The starting design is a nanobody that sits against a helix and neighbouring strands of an archaeal winged helix-turn-helix domain-containing protein.

Target: MCEERKNNIGCCEEPPTENIKKLRKIAKALHCKKRWEIIGIIGTGTATTSQIKNQLQKQQEITQSSLYYHLSQLKKSGIIEVQNYKEKGQGAPEKNWKLTTQKIEIDLLKQNKKNKEKTK

Starting nanobody: QLQLVESGGGLVQAGGSMRLSCAASRNIVDYEMGWHRQAPGKQRELVAKIYRTEPKYADSVKGRFTISRDNTKNTVYLQMNSLKVEDTAVYYCAADKPSSIYDYWGQGTQVTVSS

All structures and changes in binding here are computed, not measured. Numbering is sequential along each chain, not by an antibody scheme.

In the binder's CDR3 loop, I101 nestles among target Y68, L71, S72, K75 and W97 and makes a backbone hydrogen bond to target K95. On the framework, H36 and W105 rest against target Y85, while Q38 and R44 meet target E87. This design is the first reference, the running best against which edits are judged.

## Round 1: D96E, S99D, S100T, D103E

Binder D96 pairs with target K75, S99 grazes K76, S100 has a backbone hydrogen bond with K75, and D103 lies against K95. The predicted effect is positive, and all four edits enter the reference.

E96 now bridges target K75 and K95, while E103 forms a salt bridge with K95 and a hydrogen bond with Y85. D99 and T100 make only glancing contact. The longer glutamates probably reach the lysines more easily, though no edit is tested alone.

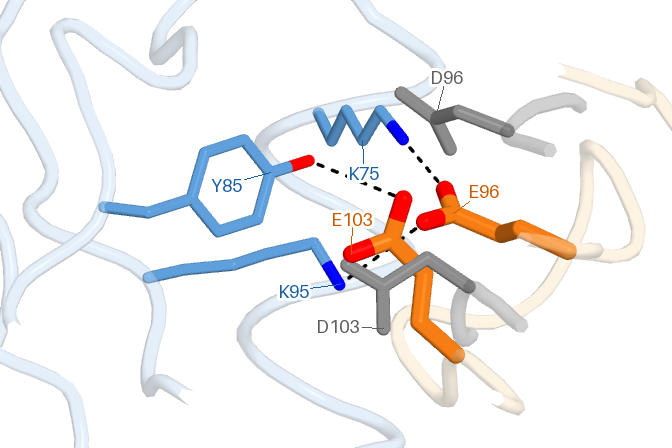
D103E and D96E, with old side chains gray, new ones orange, and target K75, Y85 and K95 blue. Throughout, dashed lines are the polar contacts of just the one model drawn; only those that persist from model to model count as bonds in the text.

## Round 2: D99Y, I101H

Binder D99 brushes target S72 and K76, and I101 fills the patch around Y68, L71 and W97. The modelled interface deteriorates sharply, leaving no reliable pose. Polar histidine may suit this largely hydrophobic patch poorly, although the tyrosine could also contribute.

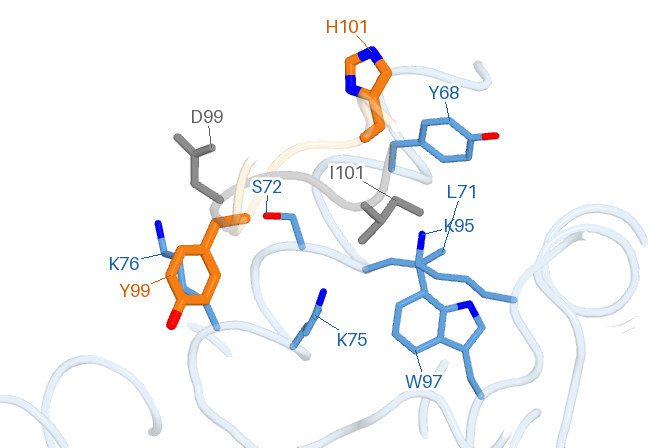
I101H and D99Y laid onto the reference pose, near target Y68, L71, K76 and W97.

## Round 3: E96D, I101L, Y102F, E103D

Binder E96 and E103 hold the target lysines, while I101 and Y102 both touch target Y68. The predicted effect is negative, and the binder's placement becomes uncertain. Even these conservative edits may cost reach in the acids and fit in the hydrophobic patch.

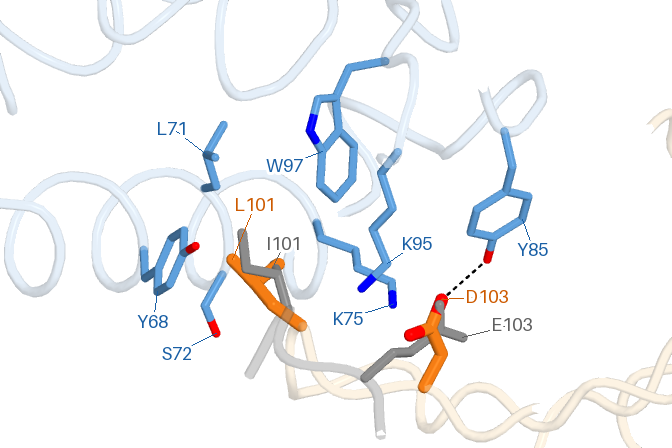
I101L and E103D with target Y68, L71, Y85, K95 and W97.

## Round 4: I28V, M33I

Neither of these binder CDR1 residues has a lasting contact with the target. The modelled interface is essentially unchanged, so the reference stays. The replacements make no steady contact either, which probably explains the tolerance.

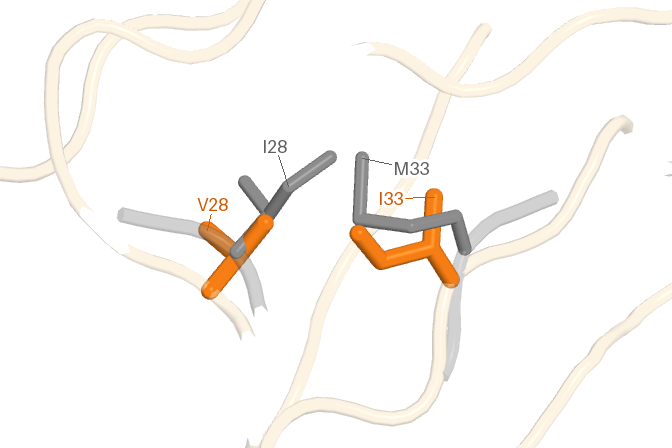
I28V and M33I, with no target residue close enough to draw.

## Round 5: I28V, M33I, Y51K, R52K

The same CDR1 edits are joined by two in CDR2, where binder Y51 and R52 also lack steady target contacts. The predicted effect is neutral, and nothing is carried forward. None of the new side chains engages the target consistently.

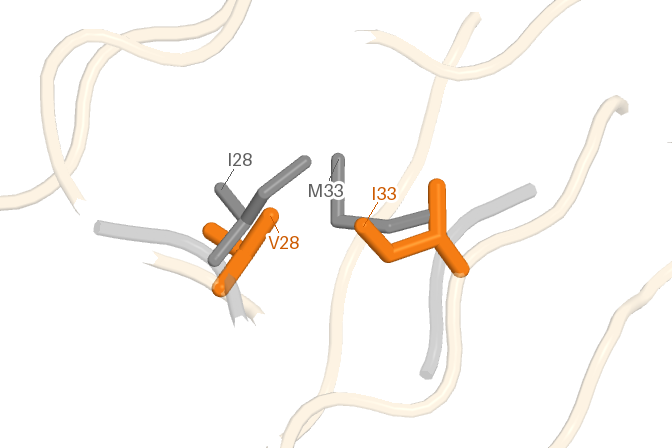
I28V and M33I, with no target residue within drawing range.

## Round 6: T100Q, E103W

Binder T100 skims target S72 and K75, whereas E103 bonds with Y85 and K95. Here the predicted effect is strongly negative. No dependable pose emerges, plausibly because tryptophan adds bulk and cannot replace the salt bridge.

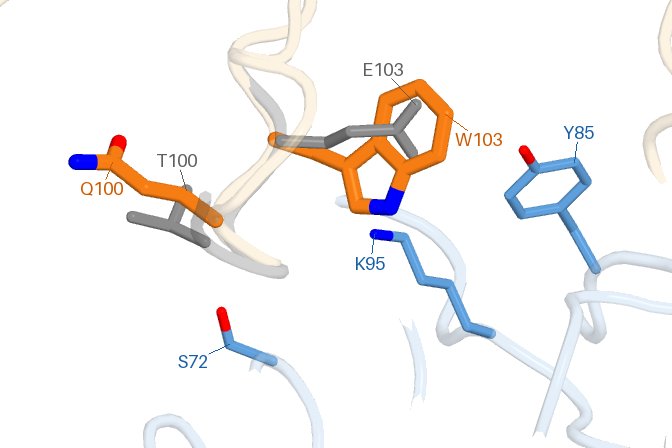
E103W and T100Q beside target S72, Y85 and K95.

## Round 7: E96H, T100Q, Y102W, E103Q

Binder E96 and E103 share target K95, E96 also reaches K75, T100 is peripheral, and Y102 leans on target Y68. The modelled interface deteriorates greatly, and the binder cannot be placed with confidence. Removing both acids that face the lysines is a likely cause.

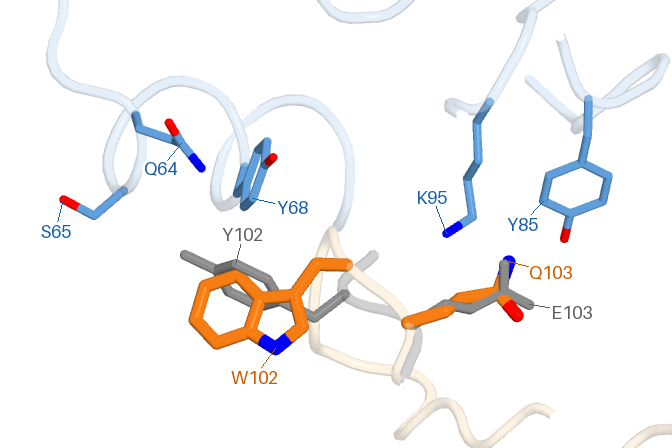
Y102W and E103Q laid onto the reference pose, near target Y68, Y85 and K95.

## Round 8: E96W, Y102M

Binder E96 spans target K75 and K95, and the ring of Y102 rests on target Y68. A large negative effect is predicted. The new contacts are uncertain, but losing both a charge pairing and aromatic packing could account for it.

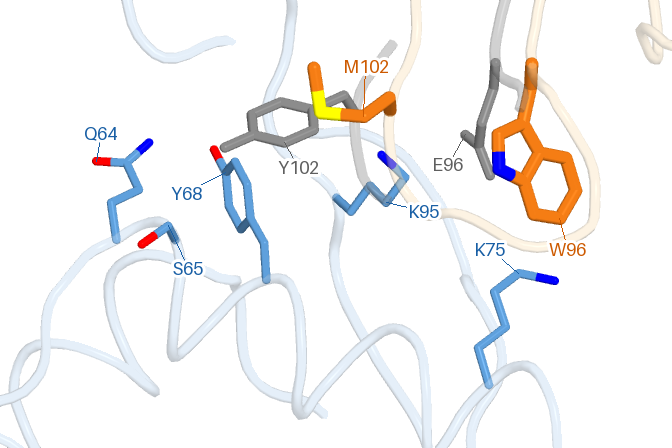
E96W and Y102M with target Y68, K75 and K95.

## Round 9: M33I, K97P

Neither binder M33, in CDR1, nor K97, in CDR3, touches the target steadily. The modelled interface improves greatly, and this variant becomes the reference.

The new residues make no steady contact either, but their neighbours gain some. Binder E32 forms a salt bridge with target K75, and D99 pairs with K76 and lies against Y69. Proline restricts the backbone and may settle CDR3 into a suitable shape, while removing a positive charge from a loop facing lysines. M33I appeared in two neutral variants, which points toward K97P, but a joint effect remains possible.

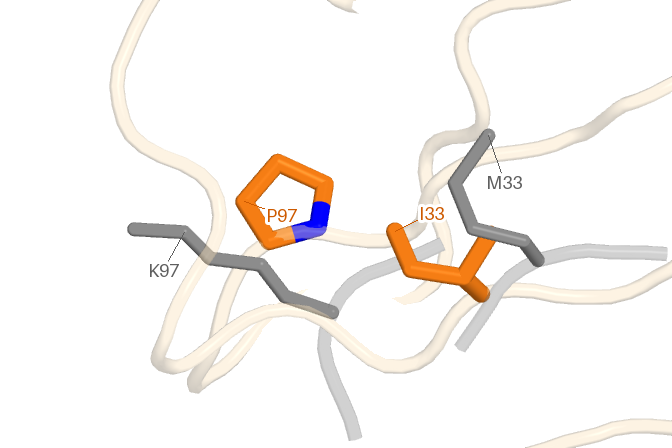
M33I and K97P, with no target residue near enough to show.

## Round 10: E32Q, E96N, D99L, I101L

Binder E32, E96 and D99 together engage target K75, K76 and K95, and I101 occupies the hydrophobic patch. The predicted effect is heavily negative, with no trustworthy pose. Neutralising three acids probably removes much of the charge complementarity, and the leucine's share cannot be separated.

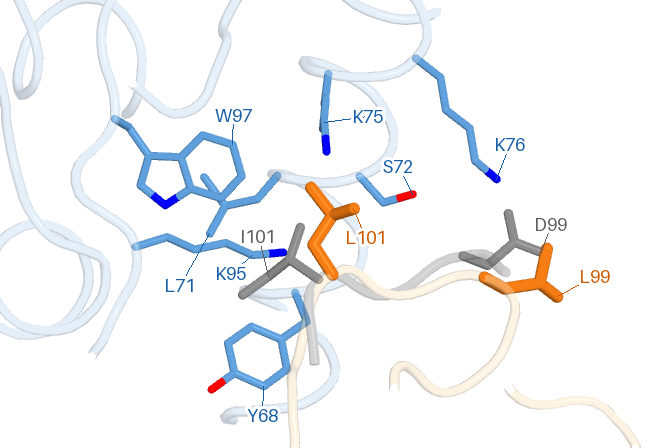
I101L and D99L near target Y68, L71, K76 and W97.

## Round 11: E96W, D99Y

Aromatics replace binder E96, the partner of target K75 and K95, and D99, the partner of K76. The modelled interface deteriorates severely. The pose is unresolved, but large rings seem unable to stand in for carboxylates beside these lysines.

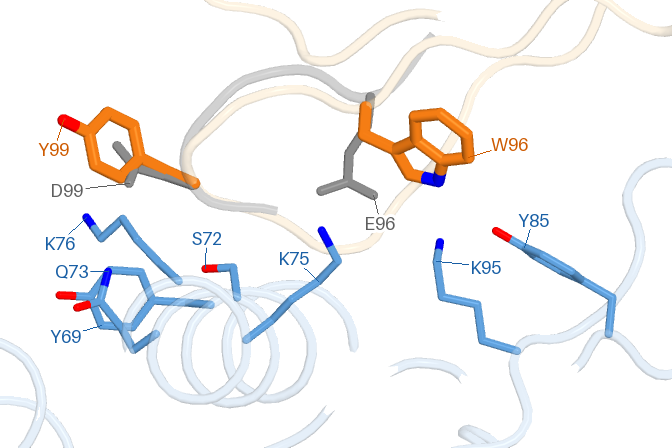
D99Y and E96W with target Y69, K75, K76 and K95.

## Round 12: I33M, D99E, T100S, E103D

Binder I33 has no steady contact, D99 meets target Y69 and K76, T100 grazes Y68 and S72, and E103 holds Y85 and K95. The predicted effect is negative.

E99 keeps the aspartate's contacts and adds a hydrogen bond to target Q73, while M33 and S100 change little. D103 still pairs with target K95 but loses its packing and the bond to Y85. That shortening may outweigh the gain, though an indirect cost from I33M is not excluded.

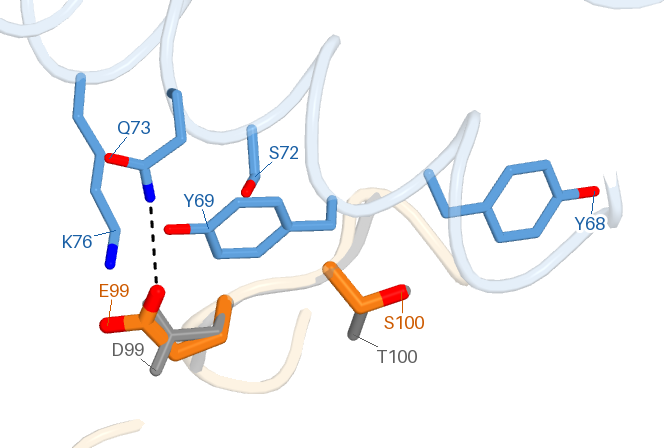
D99E and T100S beside target Y68, Y69, S72, Q73 and K76.

## Round 13: D99L, T100Y

Binder D99 pairs with target K76 and touches Y69, while T100 only skims the helix. The modelled interface deteriorates markedly.

L99 makes just a backbone hydrogen bond to target S72, and Y100 scarcely reaches that same residue. The bridge from binder E32 to target K75 also disappears, suggesting a disturbance beyond the edited sites.

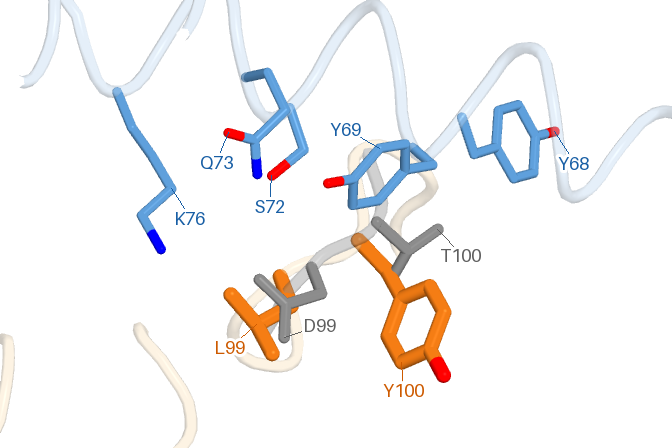
D99L and T100Y near target Y69, S72 and K76.

## Round 14: E96Y, I101L

Binder E96 links target K75 and K95, and I101 sits against Y68, L71 and W97. The predicted effect is strongly negative, and no clear pose results. The lost charge may be responsible, perhaps compounded by leucine's different branching.

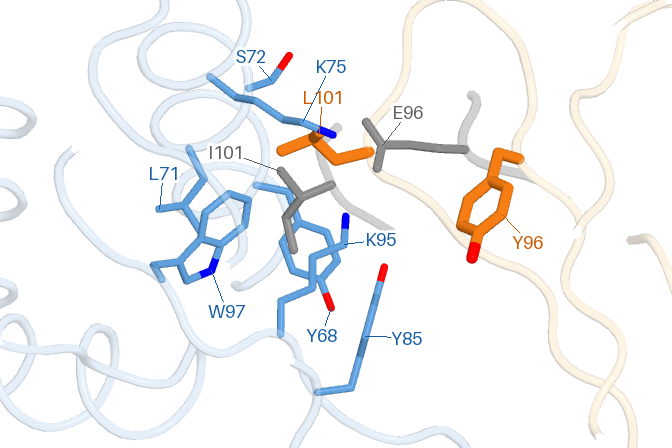
I101L and E96Y with target Y68, L71, K75, K95 and W97.

## Round 15: D99M, I101Y

Binder D99 contacts target Y69 and K76, with I101 lodged between the target's helix and strand. Deterioration of the modelled interface is steep, and the placement is unreliable. Tyrosine may be too large for that space, and methionine cannot form a salt bridge.

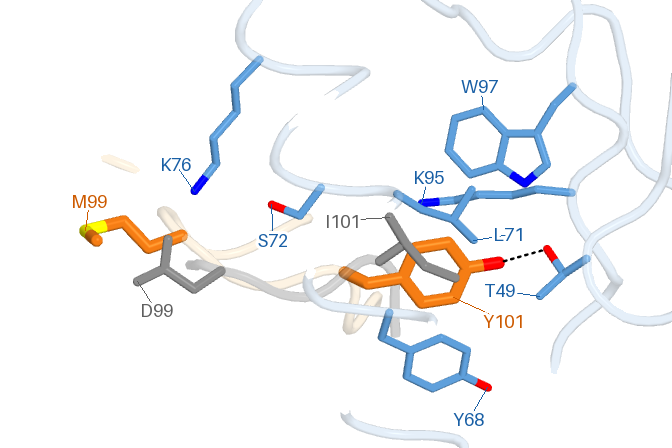
I101Y and D99M near target Y68, L71, K76 and W97.

## Round 16: E96Q, D99V, T100S, I101G

Binder E96 and D99 pair with target lysines, T100 makes light contact, and I101 supplies hydrophobic packing. The predicted effect is large and negative. No convincing pose remains, probably because charge pairing and packing are removed together, and glycine may also loosen the loop.

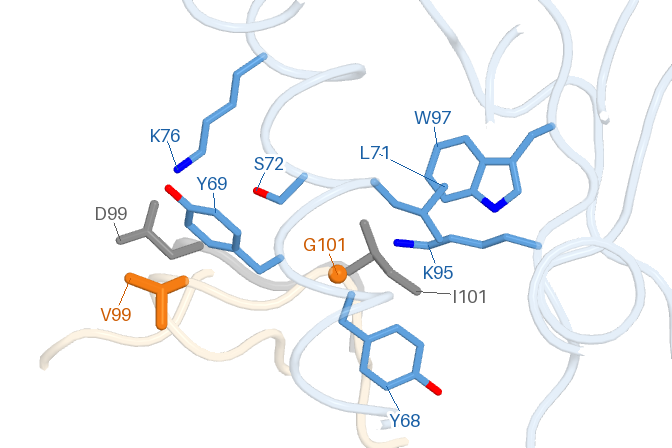
I101G and D99V with target Y68, Y69, L71, K76 and W97.

## What the target wants

The best design overall comes from round 9 and carries M33I, D96E, K97P, S99D, S100T and D103E. Its modelled interface is confidently placed and greatly improved over the start.

Final nanobody: QLQLVESGGGLVQAGGSMRLSCAASRNIVDYEIGWHRQAPGKQRELVAKIYRTEPKYADSVKGRFTISRDNTKNTVYLQMNSLKVEDTAVYYCAAEPPDTIYEYWGQGTQVTVSS

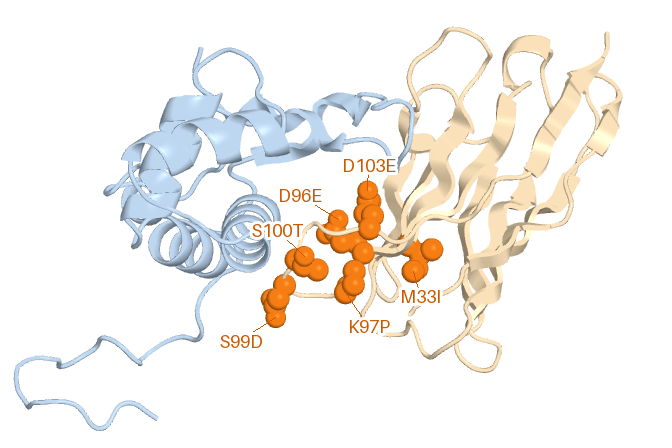
The final complex, with the target pale blue, the binder pale orange, and side chains that differ from the start as orange spheres.

The predictions favor a hydrophobic anchor surrounded by acids. Binder I101 fits against target Y68, L71 and W97, with Y102 alongside on Y68. Binder E32, E96, D99 and E103 complement target K75, K76 and K95, and glutamate's reach appears useful at 96 and 103. Binder P97, introduced with I33, may support this arrangement indirectly. The framework contacts of H36, Q38, R44 and W105 around target Y85, E87 and P93 persist but are untested, as is binder K49, whose positive charge lies close to target K75.

The predictions disfavor replacing the interface acids with neutral or bulky residues, and every variant that changes I101, even to leucine, fares worse. Because edits always come in groups, these preferences are firmer as a pattern than at any single position.